# Minibinder variants against a DUF3846 domain-containing protein

The target was a DUF3846 domain-containing protein from Mycobacteriales.

Target sequence: MAKTIMAAFIPADENEAIELVHFEPGDITFMQEKVGGYFDVADSQVHEASLWFDDEGKIKKRDVNSRATLILWLENRWRDVDALAGDVLVTGQPDETGVLTSIPESLLDGIAGMYNWKYEVQTGGDDWSGNQVICANYFEAIAKAVGLSRRWMLVTAIRVVQA

Starting binder sequence: NEEALERVFEGFEEHFEEYEEDYEEVLEEFLEDMEEAGDEEELEDVFFDYNEDRNDVIDKLFRNMRRVVEEDPGIENPIKFFVLLGKLKRLLQ

All structures and effects described here were computed, and none has been confirmed by experiment.

## The surface around target Tyr38 and Phe39

The first mutant combined E70Q and F82V. Binder Glu70, in helix 2, had rested against target Tyr38, and Phe82, in helix 3, against target Phe39 and Trp52. The pair was predicted to boost binding greatly, and the mutant became the incumbent, the best design so far. Gln70 hydrogen-bonded to target Gln32 and the Phe39 backbone, while Val82 met target Phe39 and Asp40. A neutral amide and a smaller hydrophobic side chain may have let both helices seat better, although their contributions were not separated.

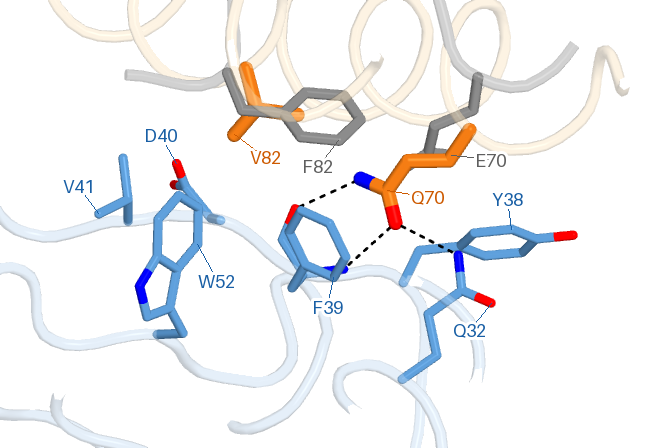
E70Q and F82V near target Gln32, Tyr38, Phe39 and Trp52, with old side chains in gray, new ones in orange and target residues in blue. In every panel, a dashed line is a polar contact in that particular model; the discussion ignores those that don't recur across predictions.

R67K, Q70E, I79L and V83E came next. Binder Arg67 had formed salt bridges with target Asp55 and Glu56, and Gln70 had supplied its hydrogen bonds. Ile79 had filled a hydrophobic patch including target Met31, Phe39 and Trp52, which Val83 only skirted. This mutant was predicted to bind far more weakly. Its placement on the target was too uncertain to assign contacts, though two added carboxylates plausibly suited this acidic, partly hydrophobic surface poorly.

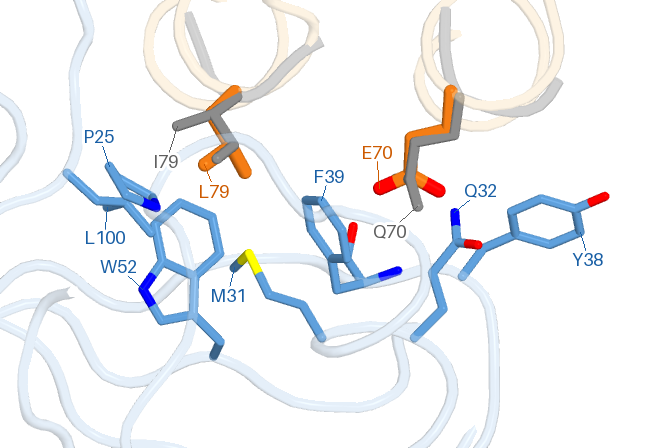
I79L and Q70E laid onto the earlier design's pose, near target Met31, Gln32, Tyr38, Phe39 and Trp52.

R67N, V82H and R90I altered the binder's salt-bridging Arg67, the valine against target Phe39 and Asp40, and an arginine close to the like-charged target Arg77. Together they were predicted to diminish binding sharply. Asn67 retained only target Tyr38, His82 only Phe39, and Ile90 found no stable partner. Losing the link to the acidic loop and putting a polar ring at position 82 probably outweighed any relief from charge repulsion.

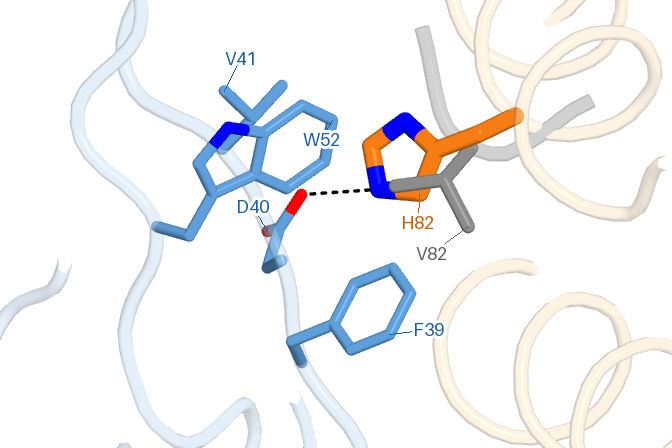
V82H beside target Phe39, Asp40, Val41 and Trp52.

P78R and V82S replaced the binder proline lying against target Ile28 and the valine against target Phe39 and Asp40. Much weaker binding was predicted. Arg78 still reached Ile28, but Ser82 scarcely met the target, and new salt bridges from binder Lys89 and Arg90 to target Asp40 did not compensate. Serine likely covered the aromatic surface poorly, and losing proline may have disturbed the start of helix 3.

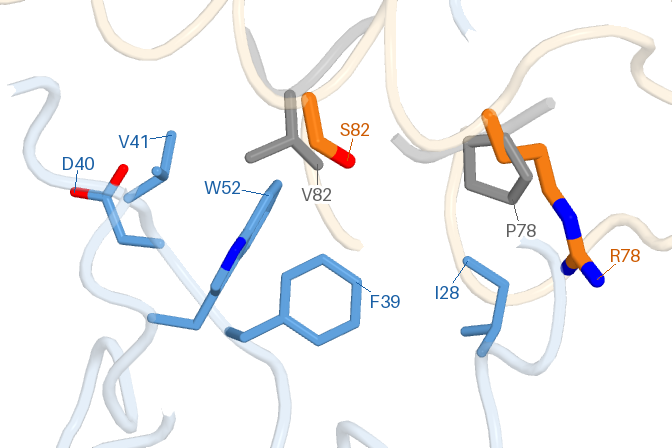
V82S and P78R near target Ile28, Phe39 and Trp52.

Q70V was paired with K80H. Binder Gln70 had bonded to target Gln32 and Phe39, and Lys80 had leaned on target Gly98. Predicted binding was essentially unchanged, so the incumbent stayed. Val70 touched only target Tyr38, and His80 kept the Gly98 contact. Binder Arg66 now bonded to the target Phe39 backbone, perhaps standing in for the glutamine.

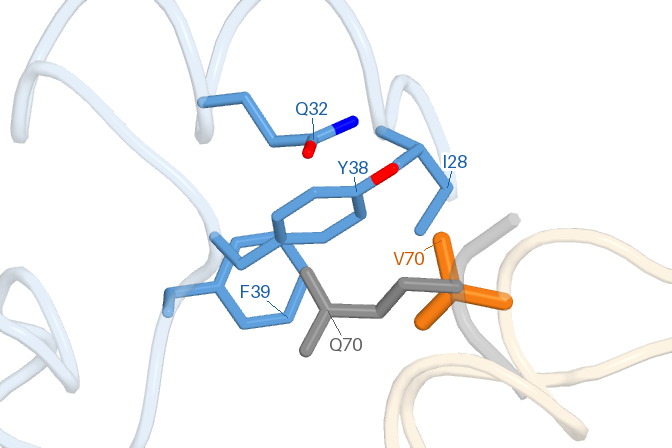
Q70V beside target Ile28, Gln32, Tyr38 and Phe39.

Q70G and E71D removed the same glutamine side chain and shortened binder Glu71, which had hydrogen-bonded to target Tyr38. The mutant was predicted to bind about as tightly as the incumbent and was not kept. Gly70 made no lasting contact, whereas Asp71 preserved the bond. New interactions from binder Lys80 and Lys89 may have offset the loss, but Gln70's hydrogen bonds appeared dispensable here.

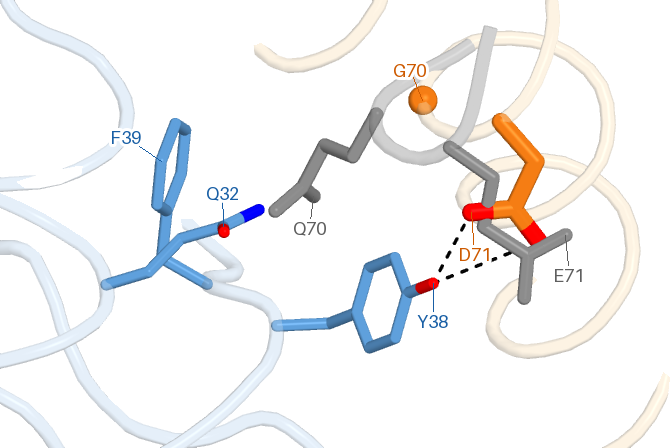
Q70G and E71D near target Gln32, Tyr38 and Phe39.

Q70E and V82F restored two starting residues, alongside E71D and D72E. Binder Gln70 and Val82 had both touched target Phe39, Glu71 had bonded to target Tyr38, and Asp72 had no steady partner. The combination was predicted to diminish binding severely. Glu70 lacked the glutamine's hydrogen bonds and Asp71 lost Tyr38. Phe82 regained target Trp52, but binder Ile79 lost target Phe39, suggesting that the bulky ring crowded its neighbor.

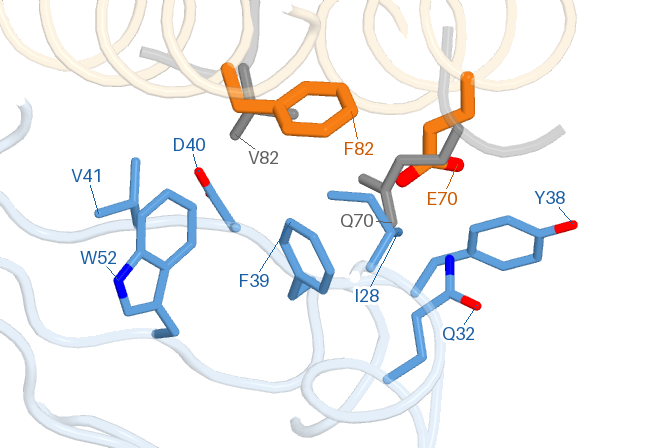
V82F and Q70E near target Gln32, Tyr38, Phe39 and Trp52.

## The strand at target Asp40 to Asp43 and its flanking loops

E71D appeared again, with K80L and G86S. Binder Glu71 had engaged target Tyr38 and Lys80 target Gly98, while Gly86 had no regular contact. This mutant was predicted to bind more tightly and became the incumbent. Asp71 held Tyr38, Leu80 only brushed Gly98, and Ser86 hydrogen-bonded to the target Val41 backbone. The small hydroxyl side chain reaching the strand was a likely contributor, though it was not tested alone.

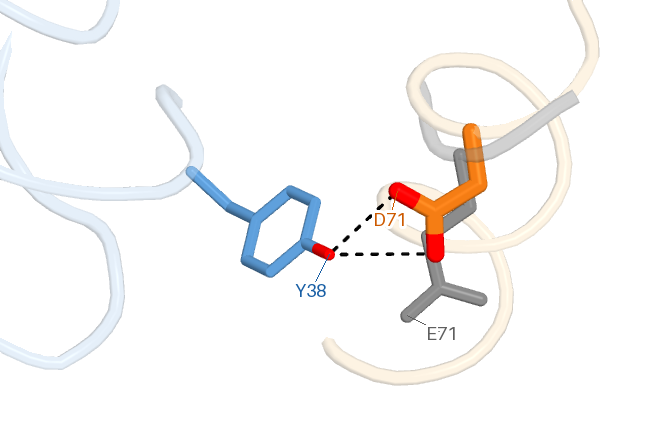
E71D beside target Tyr38.

Q70E, L80K and V82L followed. Binder Gln70 had bonded to target Gln32 and Phe39, Leu80 had grazed target Gly98, and Val82 now touched target Phe39, Asp40 and Trp52. The swaps were predicted to diminish binding. Glu70 kept both hydrogen bonds this time, Lys80 remained marginal, and Leu82 touched only Phe39. Leucine's poorer fit or the added charge at position 70 could have been responsible.

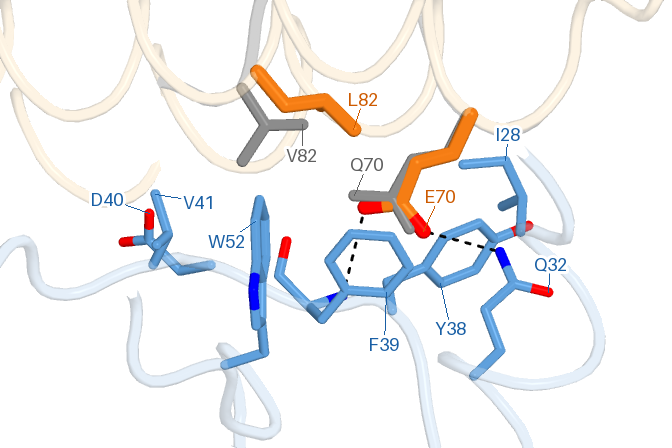
Q70E and V82L near target Gln32, Tyr38, Phe39, Asp40 and Trp52.

The next mutant carried N64H, R66G, V83H and R90Y. Binder Asn64 had no steady contact, Arg66 had salt-bridged target Asp40 and Asp55, Val83 had touched target Pro94, and Arg90 target Trp78. The set was predicted to boost binding, and all four swaps entered the incumbent. His64 and Gly66 stood clear of the target. His83 lay against target Val41 and Pro94 and hydrogen-bonded to Asp43. Tyr90 covered target Ala42, Arg77 and Trp78, with a backbone hydrogen bond to Arg77. The two rings probably more than repaid the lost salt bridges, and tyrosine also removed a positive charge from beside Arg77.

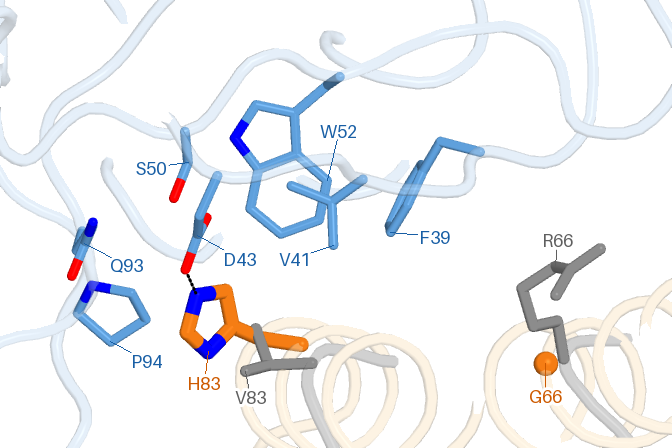
V83H and R66G near target Phe39, Val41, Asp43, Trp52 and Pro94.

N77F, V82I and K89L were then combined. Binder Asn77 had bonded to the target Gly98 backbone, Val82 had contacted target Phe39, and Lys89 had paired with target Asp40. The mutant was predicted to bind much more weakly. Both polar links vanished, Phe77 and Ile82 made only glancing contacts, and binder Ile79 lost target Gly26 and Ile28. Hydrophobic side chains could not replace those bonds, and helix 3 may have shifted.

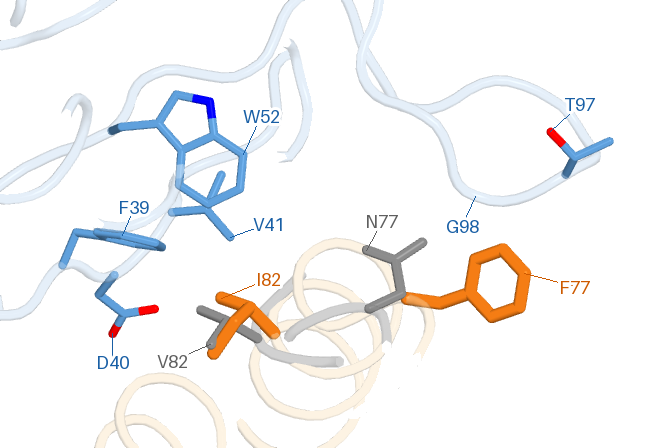
V82I and N77F near target Phe39, Trp52, Thr97 and Gly98.

R63N, S86Y, K89N and Y90V changed binder Arg63, which lay against target Asp55, and three residues along the strand. Ser86 had bonded to target Asp40 and Val41, Lys89 to Asp40, and Tyr90 had covered Ala42, Arg77 and Trp78. Binding was predicted to diminish. Asn63 kept Asp55 and Tyr86 reached the target Asp43 backbone, but Asn89 lost the salt bridge and Val90 touched only Arg77. The bulkier residue at 86 apparently could not make up for these losses.

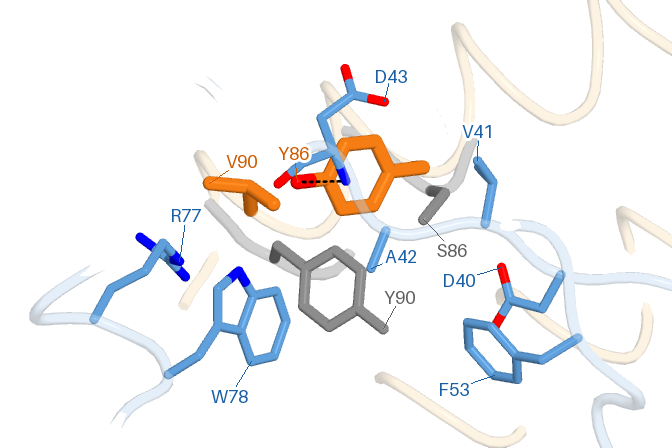
S86Y and Y90V near target Asp40, Val41, Ala42, Asp43, Arg77 and Trp78.

## The acidic loop at target Asp55 and the binder's periphery

D49N and L84Q, at binder positions without steady target contacts, accompanied R67Q, which replaced the arginine salt-bridged to target Asp55 and Glu56. No appreciable change in binding was predicted, and the incumbent stood. Asn49 and Gln84 also lacked partners, while Gln67 hydrogen-bonded to both acids. A neutral donor seemed sufficient if it could reach them, which the shorter asparagine tried earlier had not done.

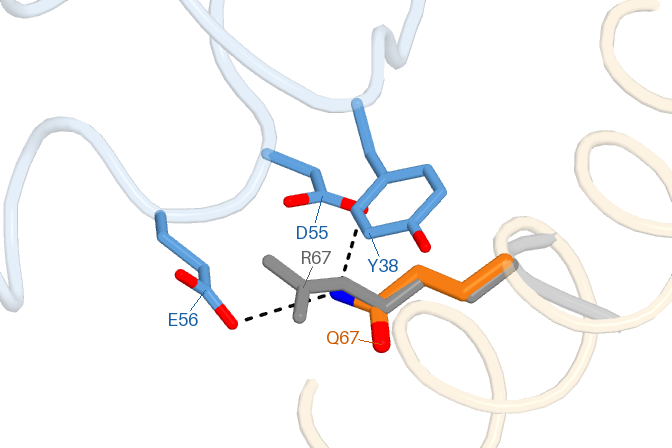
R67Q beside target Tyr38, Asp55 and Glu56.

D39E, E42T and D72E all fell on binder residues with no consistent target contact. This mutant was predicted to bind more weakly. The new side chains were likewise unengaged, although binder Ser86 lost its bond to target Asp40 and Tyr90 lost target Trp78. The contacts did not explain how these swaps caused that change.

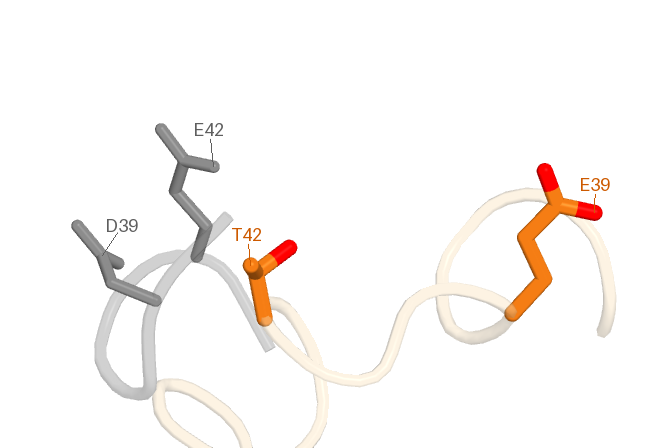
D39E and E42T, with the old binder laid onto the new pose and no target residue near enough to be drawn.

## The hydrophobic patch and its polar rim

Q70M, N77E, V82L and S86G were made together. Binder Gln70, Asn77 and Ser86 had bonded to the target backbone at Phe39, Gly98 and Val41, respectively, and Val82 had touched Phe39. A large drop in binding was predicted. Met70 spread over target Ile28, Tyr38 and Phe39, and Leu82 kept Phe39, but all three backbone bonds disappeared, and binder Ile79 lost Phe39. Because Gln70's bonds had been expendable earlier, the other swaps were the likelier causes.

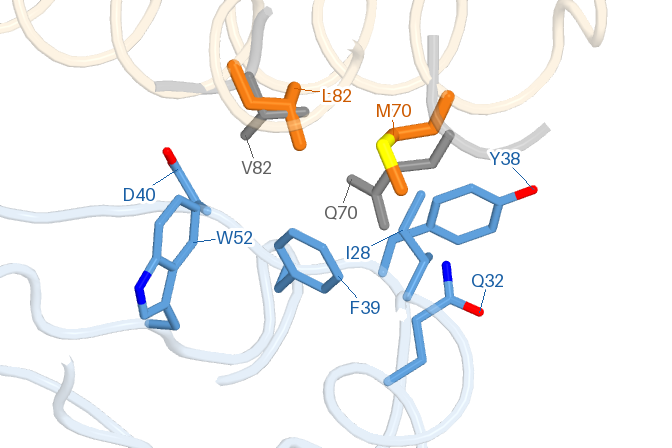
Q70M and V82L near target Ile28, Gln32, Tyr38, Phe39 and Trp52.

I79L, K89Q and Y90V altered binder Ile79 in the hydrophobic patch, Lys89 opposite target Asp40, and Tyr90 over target Ala42, Arg77 and Trp78. They were predicted to diminish binding. Leu79 kept most of the patch, but Gln89 only grazed Asp40 and Val90 retained Arg77 alone. The hydrogen bonds from binder Asn77 to target Gly98 and from Ser86 to target Asp40 also lapsed. Both mutants that replaced Lys89 and Tyr90 together fared worse, pointing to this end of helix 3 without distinguishing the two positions.

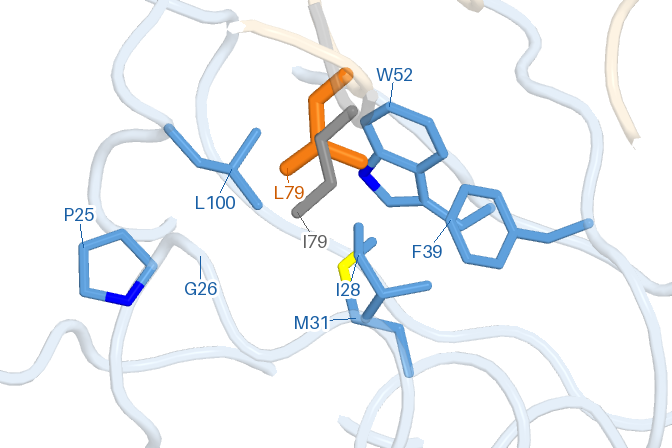
I79L among target Gly26, Ile28, Met31, Phe39, Trp52 and Leu100.

## Target Asp55 and Glu56

R67Q was paired with N1S. Binder Arg67 had salt-bridged target Asp55 and Glu56, while Asn1 had no steady contact. The mutant was predicted to bind about as tightly as the incumbent, which was retained. Ser1 remained unengaged and Gln67 again bonded to both acids, supporting the inference that position 67 did not require a charge.

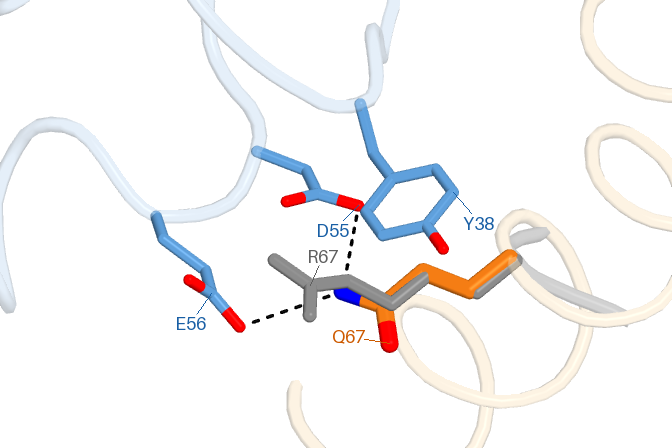
R67Q with target Tyr38, Asp55 and Glu56.

## The overall interface

The best design was the tenth mutant, which carried N64H, R66G, E70Q, E71D, K80L, F82V, V83H, G86S and R90Y relative to the start. It was predicted to bind far more tightly than the starting binder, and its interface was modelled with confidence.

Final binder sequence: NEEALERVFEGFEEHFEEYEEDYEEVLEEFLEDMEEAGDEEELEDVFFDYNEDRNDVIDKLFRHMGRVVQDDPGIENPILFVHLLSKLKYLLQ

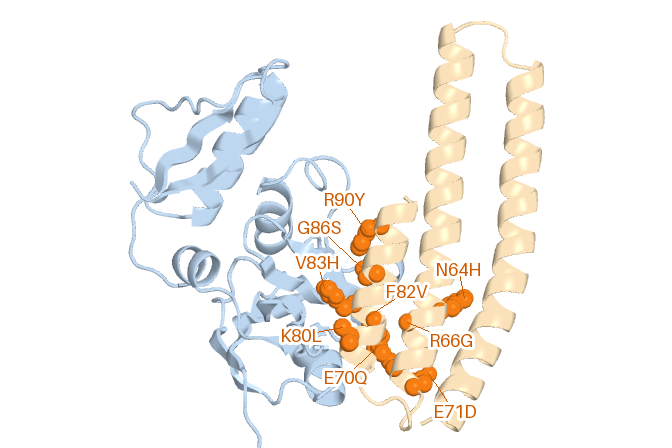
The whole final complex, with the target in pale blue, the binder in pale orange and side chains that differ from the start as orange spheres.

The predictions favored a hydrophobic center on binder helix 3, with Pro78 against target Ile28, Ile79 in the patch around target Met31, Phe39, Trp52 and Leu100, and a compact valine at 82. Every mutant that replaced Val82, whether with a larger or a more polar residue, was predicted to bind more weakly, although each carried other swaps.

Around this center, they favored binder Asn77 bonding to the target Gly98 backbone, His83 reaching target Asp43, a small hydroxyl at 86 for the target strand, a positive charge at 89 for target Asp40, and an aromatic ring at 90 over target Arg77 and Trp78. Helix 2 was more tolerant. Arginine or glutamine served at 67 opposite target Asp55 and Glu56, either acid at 71 could bond to target Tyr38, and glutamine, valine or glycine was accommodated at 70.

The changes to avoid, as judged from combined swaps, were glutamate at binder position 70, departures from valine at 82, and removal of the polar links at 77 and 89 or the ring at 90.